User: The target is thioredoxin.

Target sequence: MREILNRGEARESPPVDYPNQPVDLSDAEFDEFVNRHPLVVVDFWAEWCAPCRFMSPVVKELAAELAGKVVFGKLNVDLNPETAARFGIMSIPTFIVFKDGRPVDSIIGAMPKHRFKSLITQYLS

Starting minibinder: GEARRRYRRLIRRLRYLLRRLELTELERRQVRELIRIFSEAVEEGEEMTGRMRFPVAVARVLFRRVIRRARQ

Co-folded model of the target and the binder:
């Protein structure tokens, strides 16, 4: 399947408003968000998840460090179970990497920042 | 107790999906994993906790999606 329409905004539009913090997502806005940016990482989490709390500052730091290159979203699975089910999320934290709107990787579990960053930045080239 | 009864009911309904309805490969994998999760909760005497809310929610989404599809 060819990618959906190569929009004229691609390489010519300057990306001035890249989020530098993780964006809270819902089931309703999920598809638009992951299609809006070339590389998106979505953190599937819940309030009761202690390893998710460990990764929260890691995601926050990387959103700032990789601003302009990677956009980070967060999806609370208790509030948004439809998207979690759609992507087969069965444990948290799980991070799904979307490249050009398509899922290309799943990173499961908490880990040190440097390893997590390494797993994500491989998709920048 | 009541938590175990709820888990057993979920397991029975999930097994029904596997045996009687058409599931996608992903749905089949999810259902089998949910059966494993709830079966462990029964064996461990797990109470309904915050962390069990997520697999229960996924099961409910699957029930709704699969049943709706089967009626069309």
């Amino acid at each position: 399947m060819r990618e959906i329409l190569n929009r004229g905004e691609a390489r010519e539009s300057p990306p001035v408003d890249y989020p530098n913090q993780p964006v809270d997502l819902s089931d309703a806005e999920f598809d638009e968000f992951v299609n809006r940016h070339p590389l998106v990482v979505v953190d599937f989490w819940a309030e009761w998840c202690a390893p998710c709390r460990f990764m929260s500052p890691v995601v926050k730091e990387l959103a700032a460090e990789l601003a302009g290159k990677v956009v980070f979203g967060k999806l609370n699975v208790d509030l948004n179970p439809e998207t979690a089910a759609r992507f087969g999320i069965m444990s948290i934290p799980t991070f799904i990497v979307f490249k050009d709107g398509r899922p290309v990787d799943s990173i499961i579990g908490a880990m040190p920042k440097h390893r997590f960053k390494s797993l994500i930045t491989q998709y920048l080239s | 107790g009541e938590a175990r009864r709820r888990y057993r009911r979920l397991i029975r309904r999930l097994r029904y999906l596997l045996r009687r309805l058409e599931l996608t490969e992903l749905e089949r994998r999810q259902v089998r994993e949910l059966i494993r999760i709830f079966s462990e909760a029964v064996e461990e005497g797990e109470e309904m906790t915050g962390r069990m809310r997520f697999p229960v929610a996924v099961a409910r989404v699957l029930f709704r999606r699969v049943i709706r599809r089967a009626r069309q």

All structures and binding outcomes here come from computation, and none from measurement. What does F54Y do to the binder?

Reply: Predicted affinity is about the same. The mutation adds a hydroxyl to an aromatic ring in helix 3. Neither version has a reliable placement on the target, so there are no contacts to compare. The starting design remains the parent.

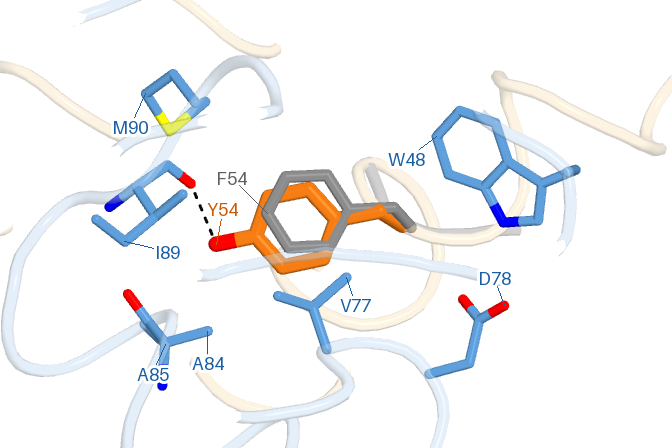
F54Y near target W48, V77, A84, I89 and M90, with the old side chain gray, the new one orange and target residues blue. In every panel, a dashed line is a polar contact in that particular model; the text follows the consensus of the predictions, so the two can differ.

User: What about Q30M, in helix 2?

Reply: Computed binding hardly moves. The parent's placement is uncertain, while the mutant rests M30 against target A85, G88 and M90. That patch suits a flexible nonpolar side chain, but the contacts bring no clear advantage, and Q30 stays.

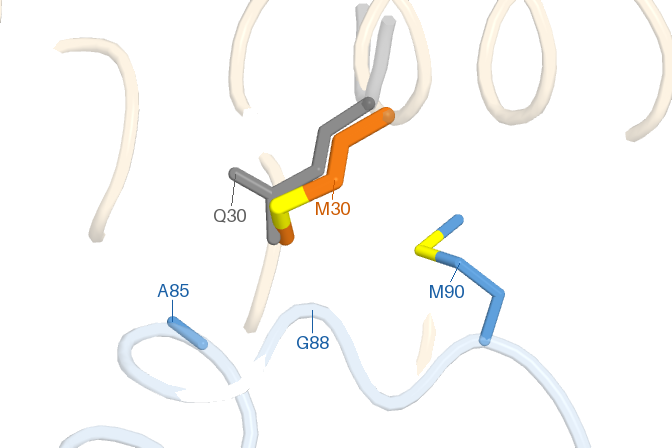
Q30M with target A85, G88 and M90.

User: And G50H?

Reply: There is no predicted gain or loss. Histidine adds a side chain where helix 3 had none, but the binder still has no well-defined position on the target. The parent is unchanged.

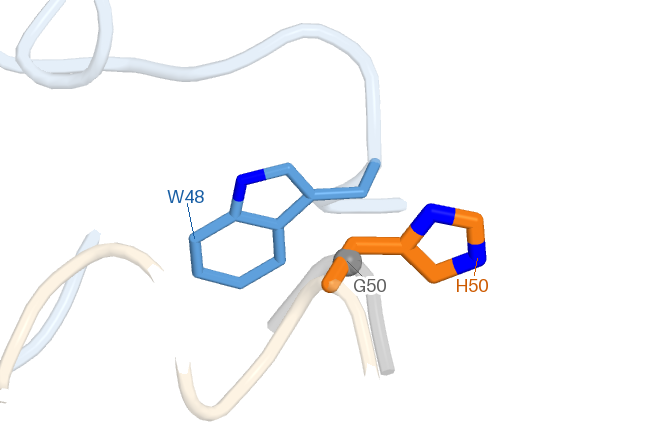
G50H with target W48.

User: How does R51K fare?

Reply: The modelled interface is about as good as before. In the mutant, K51 of helix 3 lies against target W48, whereas the parent has no dependable contacts. Lysine and arginine both offer a long, positively charged chain, which may make them interchangeable here. R51 is retained.

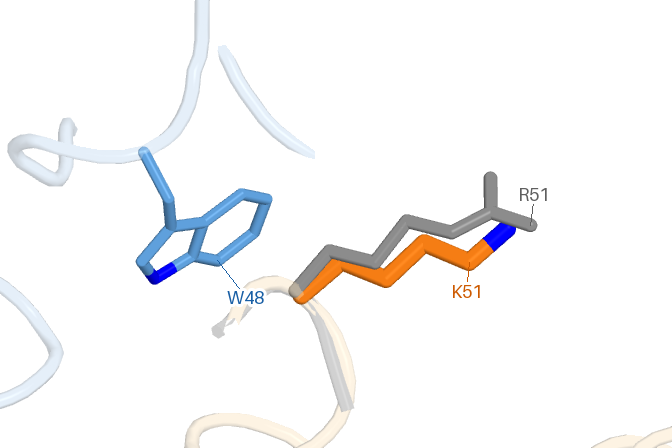
R51K with target W48.

User: What happens with Q30N?

Reply: Predicted affinity is lower, so the mutation is dropped. Asparagine keeps the amide but is shorter than glutamine or methionine and less suited to a helix. Either difference could matter, though neither complex is defined well enough to tell.

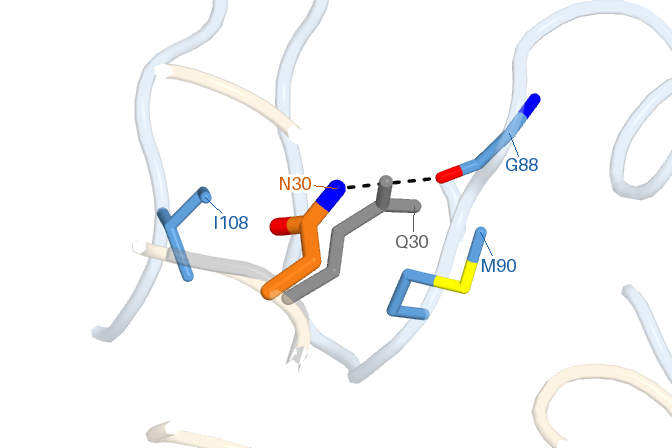
Q30N with target G88, M90 and I108, the old binder laid onto the new pose.

User: What does G50E do?

Reply: It leaves computed binding roughly level. Glutamate brings a negative charge and generally favors a helix more than glycine does, yet the docking stays unresolved, as with histidine. The parent keeps G50.

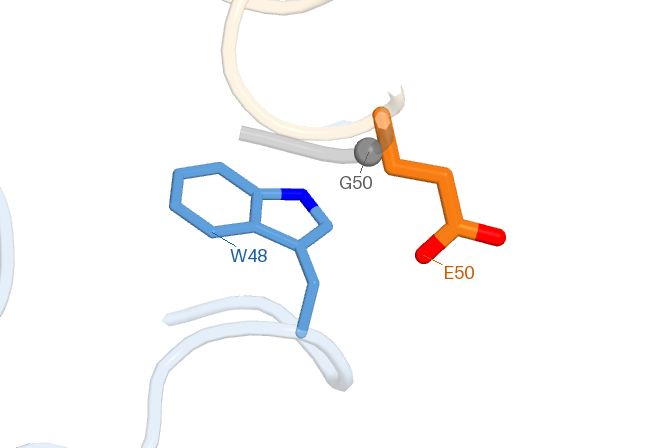
G50E with target W48.

User: And A57P?

Reply: That is a predicted loss, and A57 stays. With both placements uncertain, contacts cannot explain it. Proline lacks the backbone NH needed for helical hydrogen bonding, so it plausibly distorts helix 3.

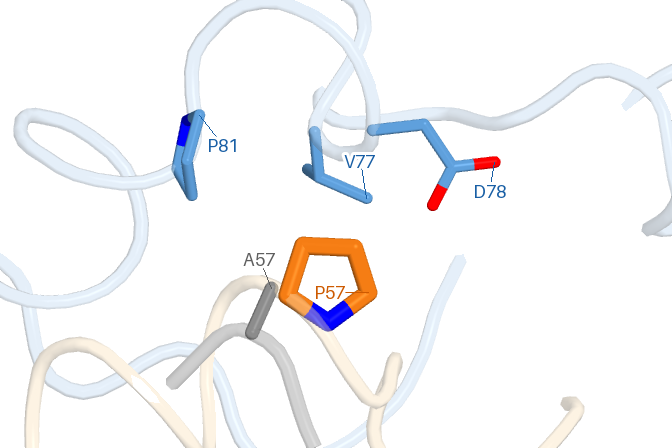
A57P with target V77, D78 and P81.

User: What about V61A?

Reply: The modelled interface deteriorates. Alanine removes nonpolar bulk from helix 3, perhaps leaving less surface to bury, although neither version docks clearly enough to confirm this. V61 is kept.

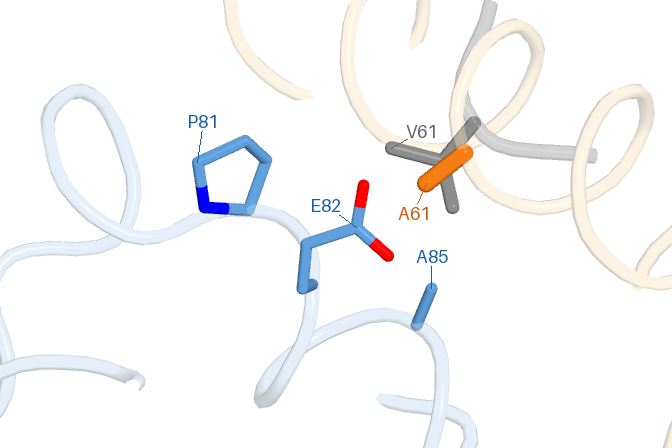
V61A with target P81, E82 and A85.

User: How does R51Y compare?

Reply: Predicted affinity is essentially unchanged. Trading a positive charge for an aromatic ring does not settle the binder onto the target, and the parent stands.

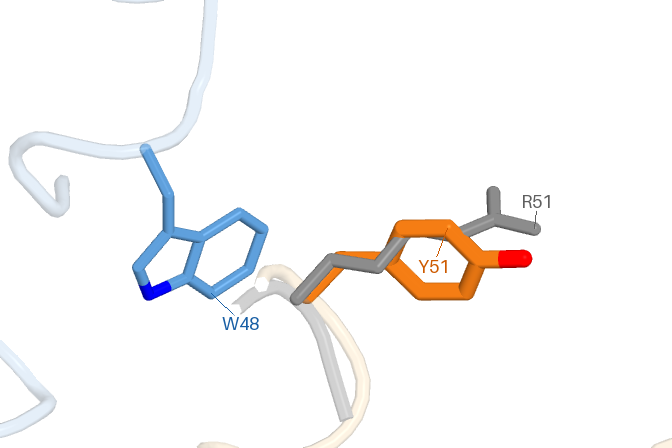
R51Y with target W48.

User: And R65K?

Reply: Computed binding holds about steady. This conservative swap in helix 3 preserves the charge, and the placement is uncertain before and after. It is not carried forward.

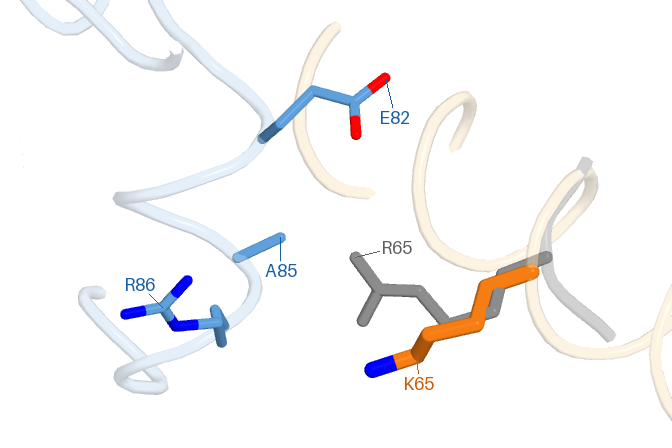
R65K with target E82, A85 and R86.

User: What comes of E33D?

Reply: Computed binding goes down, so E33 stays. Aspartate has the same charge, but a shorter reach and a weaker preference for helices, which could hurt helix 2. There are no trustworthy contacts to test that idea against.

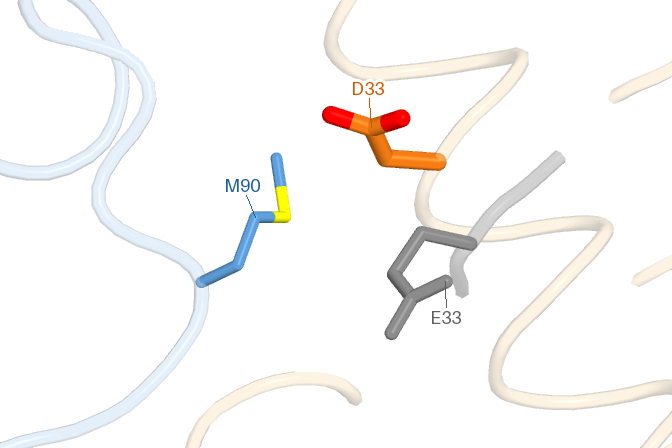
E33D with target M90.

User: What does P55L do?

Reply: It gives a large predicted gain. Where the parent has no settled position, the mutant docks with L55 against target M90, a good nonpolar match. Replacing proline also restores a backbone NH within helix 3, which probably lets the helix present its binding face better. This mutation cannot separate the two effects. The mutant becomes the parent.

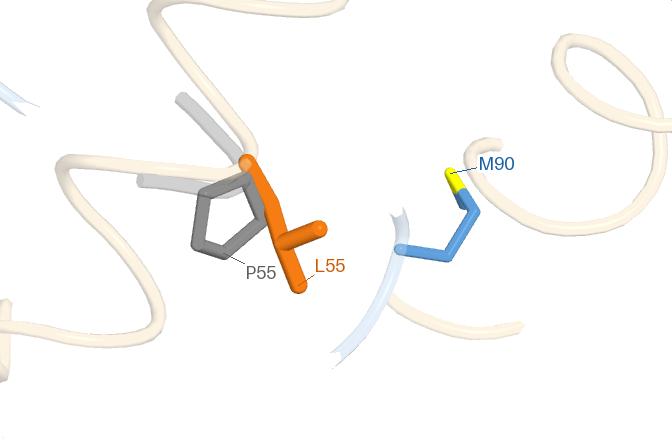
P55L with target M90.

User: On that parent, what about R65W?

Reply: The modelled interface improves. Binder R65 forms a salt bridge with target E82 and touches target R86. W65 gives up the bridge but lies against target E82, A85 and R86. The broad ring probably covers alanine and the aliphatic stems of the charged residues well, and it removes a positive charge beside target R86. The parent now carries P55L+R65W.

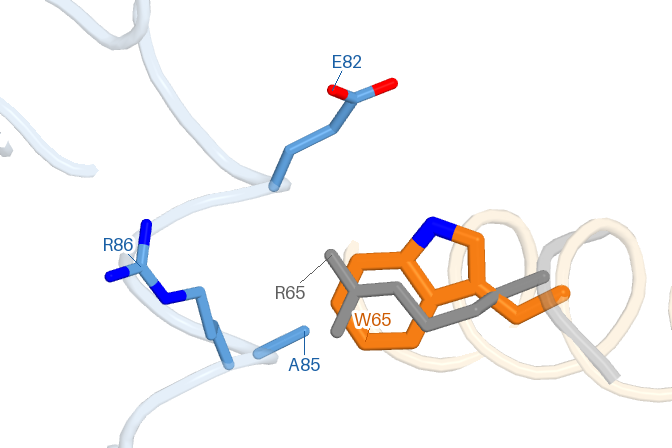
R65W with target E82, A85 and R86.

User: What does Q30M do in this background?

Reply: Predicted affinity is again about level. Binder Q30 hydrogen-bonds to the backbone of target A85 and touches target G88 and M90. M30 contacts the same residues without the hydrogen bond, and binder V58 loses its contact with target A85. The nonpolar contact may just offset those losses. Q30 stays.

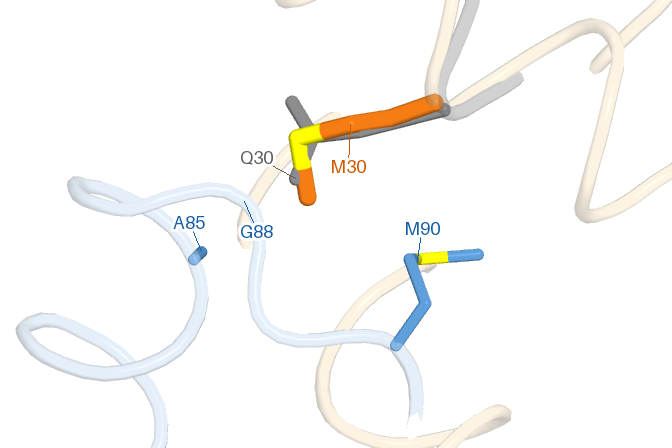
Q30M with target A85, G88 and M90.

User: And V58F?

Reply: Computed binding goes down sharply. In helix 3, V58 sits against target A85, while F58 spreads over target A84, A85, G88 and M90. Meanwhile binder Q30 loses its hydrogen bond to target A85 and its contact with G88, and binder F54 comes away from target A84. The ring seems too large for the space and apparently displaces its neighbors. The parent keeps V58.

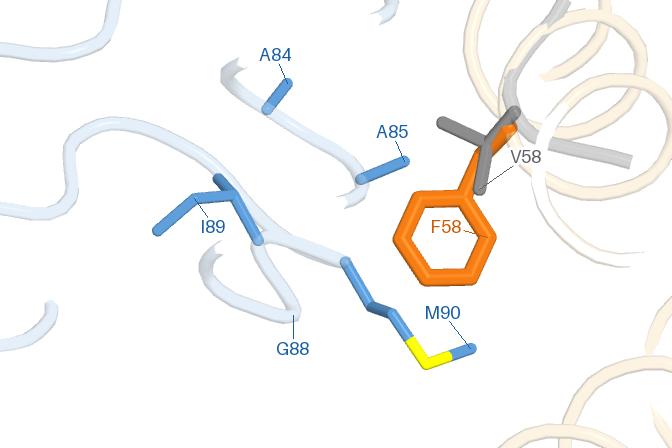
V58F with target A84, A85, G88, I89 and M90.

User: What about E43R?

Reply: There is no appreciable predicted change. Neither side chain makes a lasting contact with the target from this spot in helix 2, which probably explains why reversing the charge matters so little. E43 is retained.

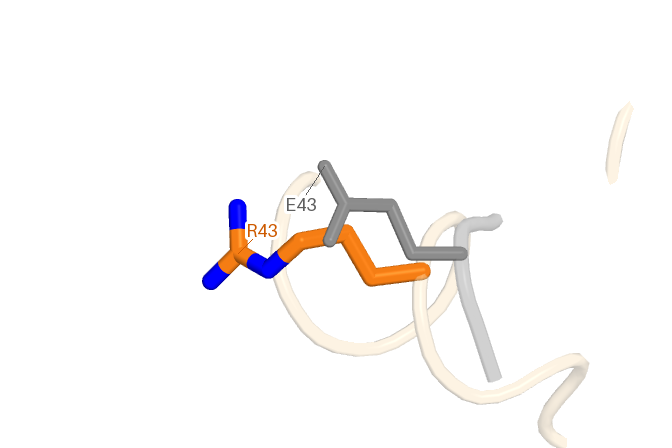
E43R, with no target residue close enough to be drawn.

User: Which design is best overall, and what does this target want?

Reply: The best is P55L+R65W, with far higher predicted affinity than the start and a confidently modelled interface.

Final sequence: GEARRRYRRLIRRLRYLLRRLELTELERRQVRELIRIFSEAVEEGEEMTGRMRFLVAVARVLFRWVIRRARQ

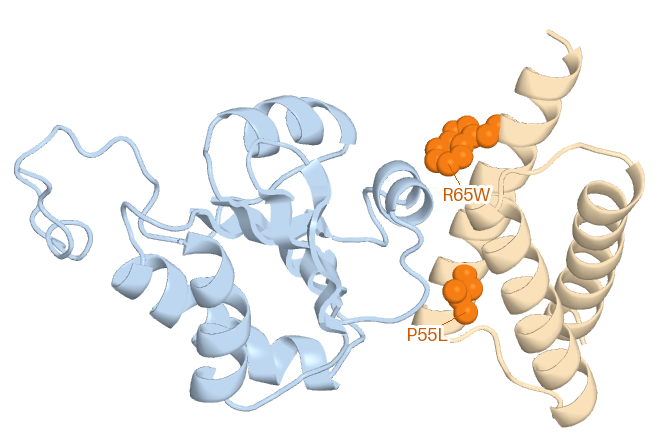
The whole final complex, with the target pale blue, the binder pale orange and side chains that differ from the start as orange spheres.

The predictions favor a largely nonpolar face on an uninterrupted helix 3, supported by helix 2. Binder L55, L34, E33 and Q30 gather around target M90. Binder F54 also touches M90, along with target W48, V77, A84 and I89, and binder R51 lies against W48.

Along the target's helix, compact side chains appear to fit: binder A57 on target P81, V58 on A85, and V61 on P81, E82 and A85. Bulk is favored farther along, where binder W65 covers target E82, A85 and R86. The polar links are binder R64's salt bridge to target E82 and binder Q30's hydrogen bond to the target A85 backbone, though methionine does about as well at 30.

The predictions argue against proline at binder position 55 or 57, phenylalanine at 58, and the shorter side chains of Q30N, E33D and V61A. Those shortenings and A57P are seen only in the poorly docked starting background, so their explanations are less secure. Above all, the models favor leucine at 55, a broad aromatic ring at 65 and a side chain at 58 small enough to let its neighbors reach the target.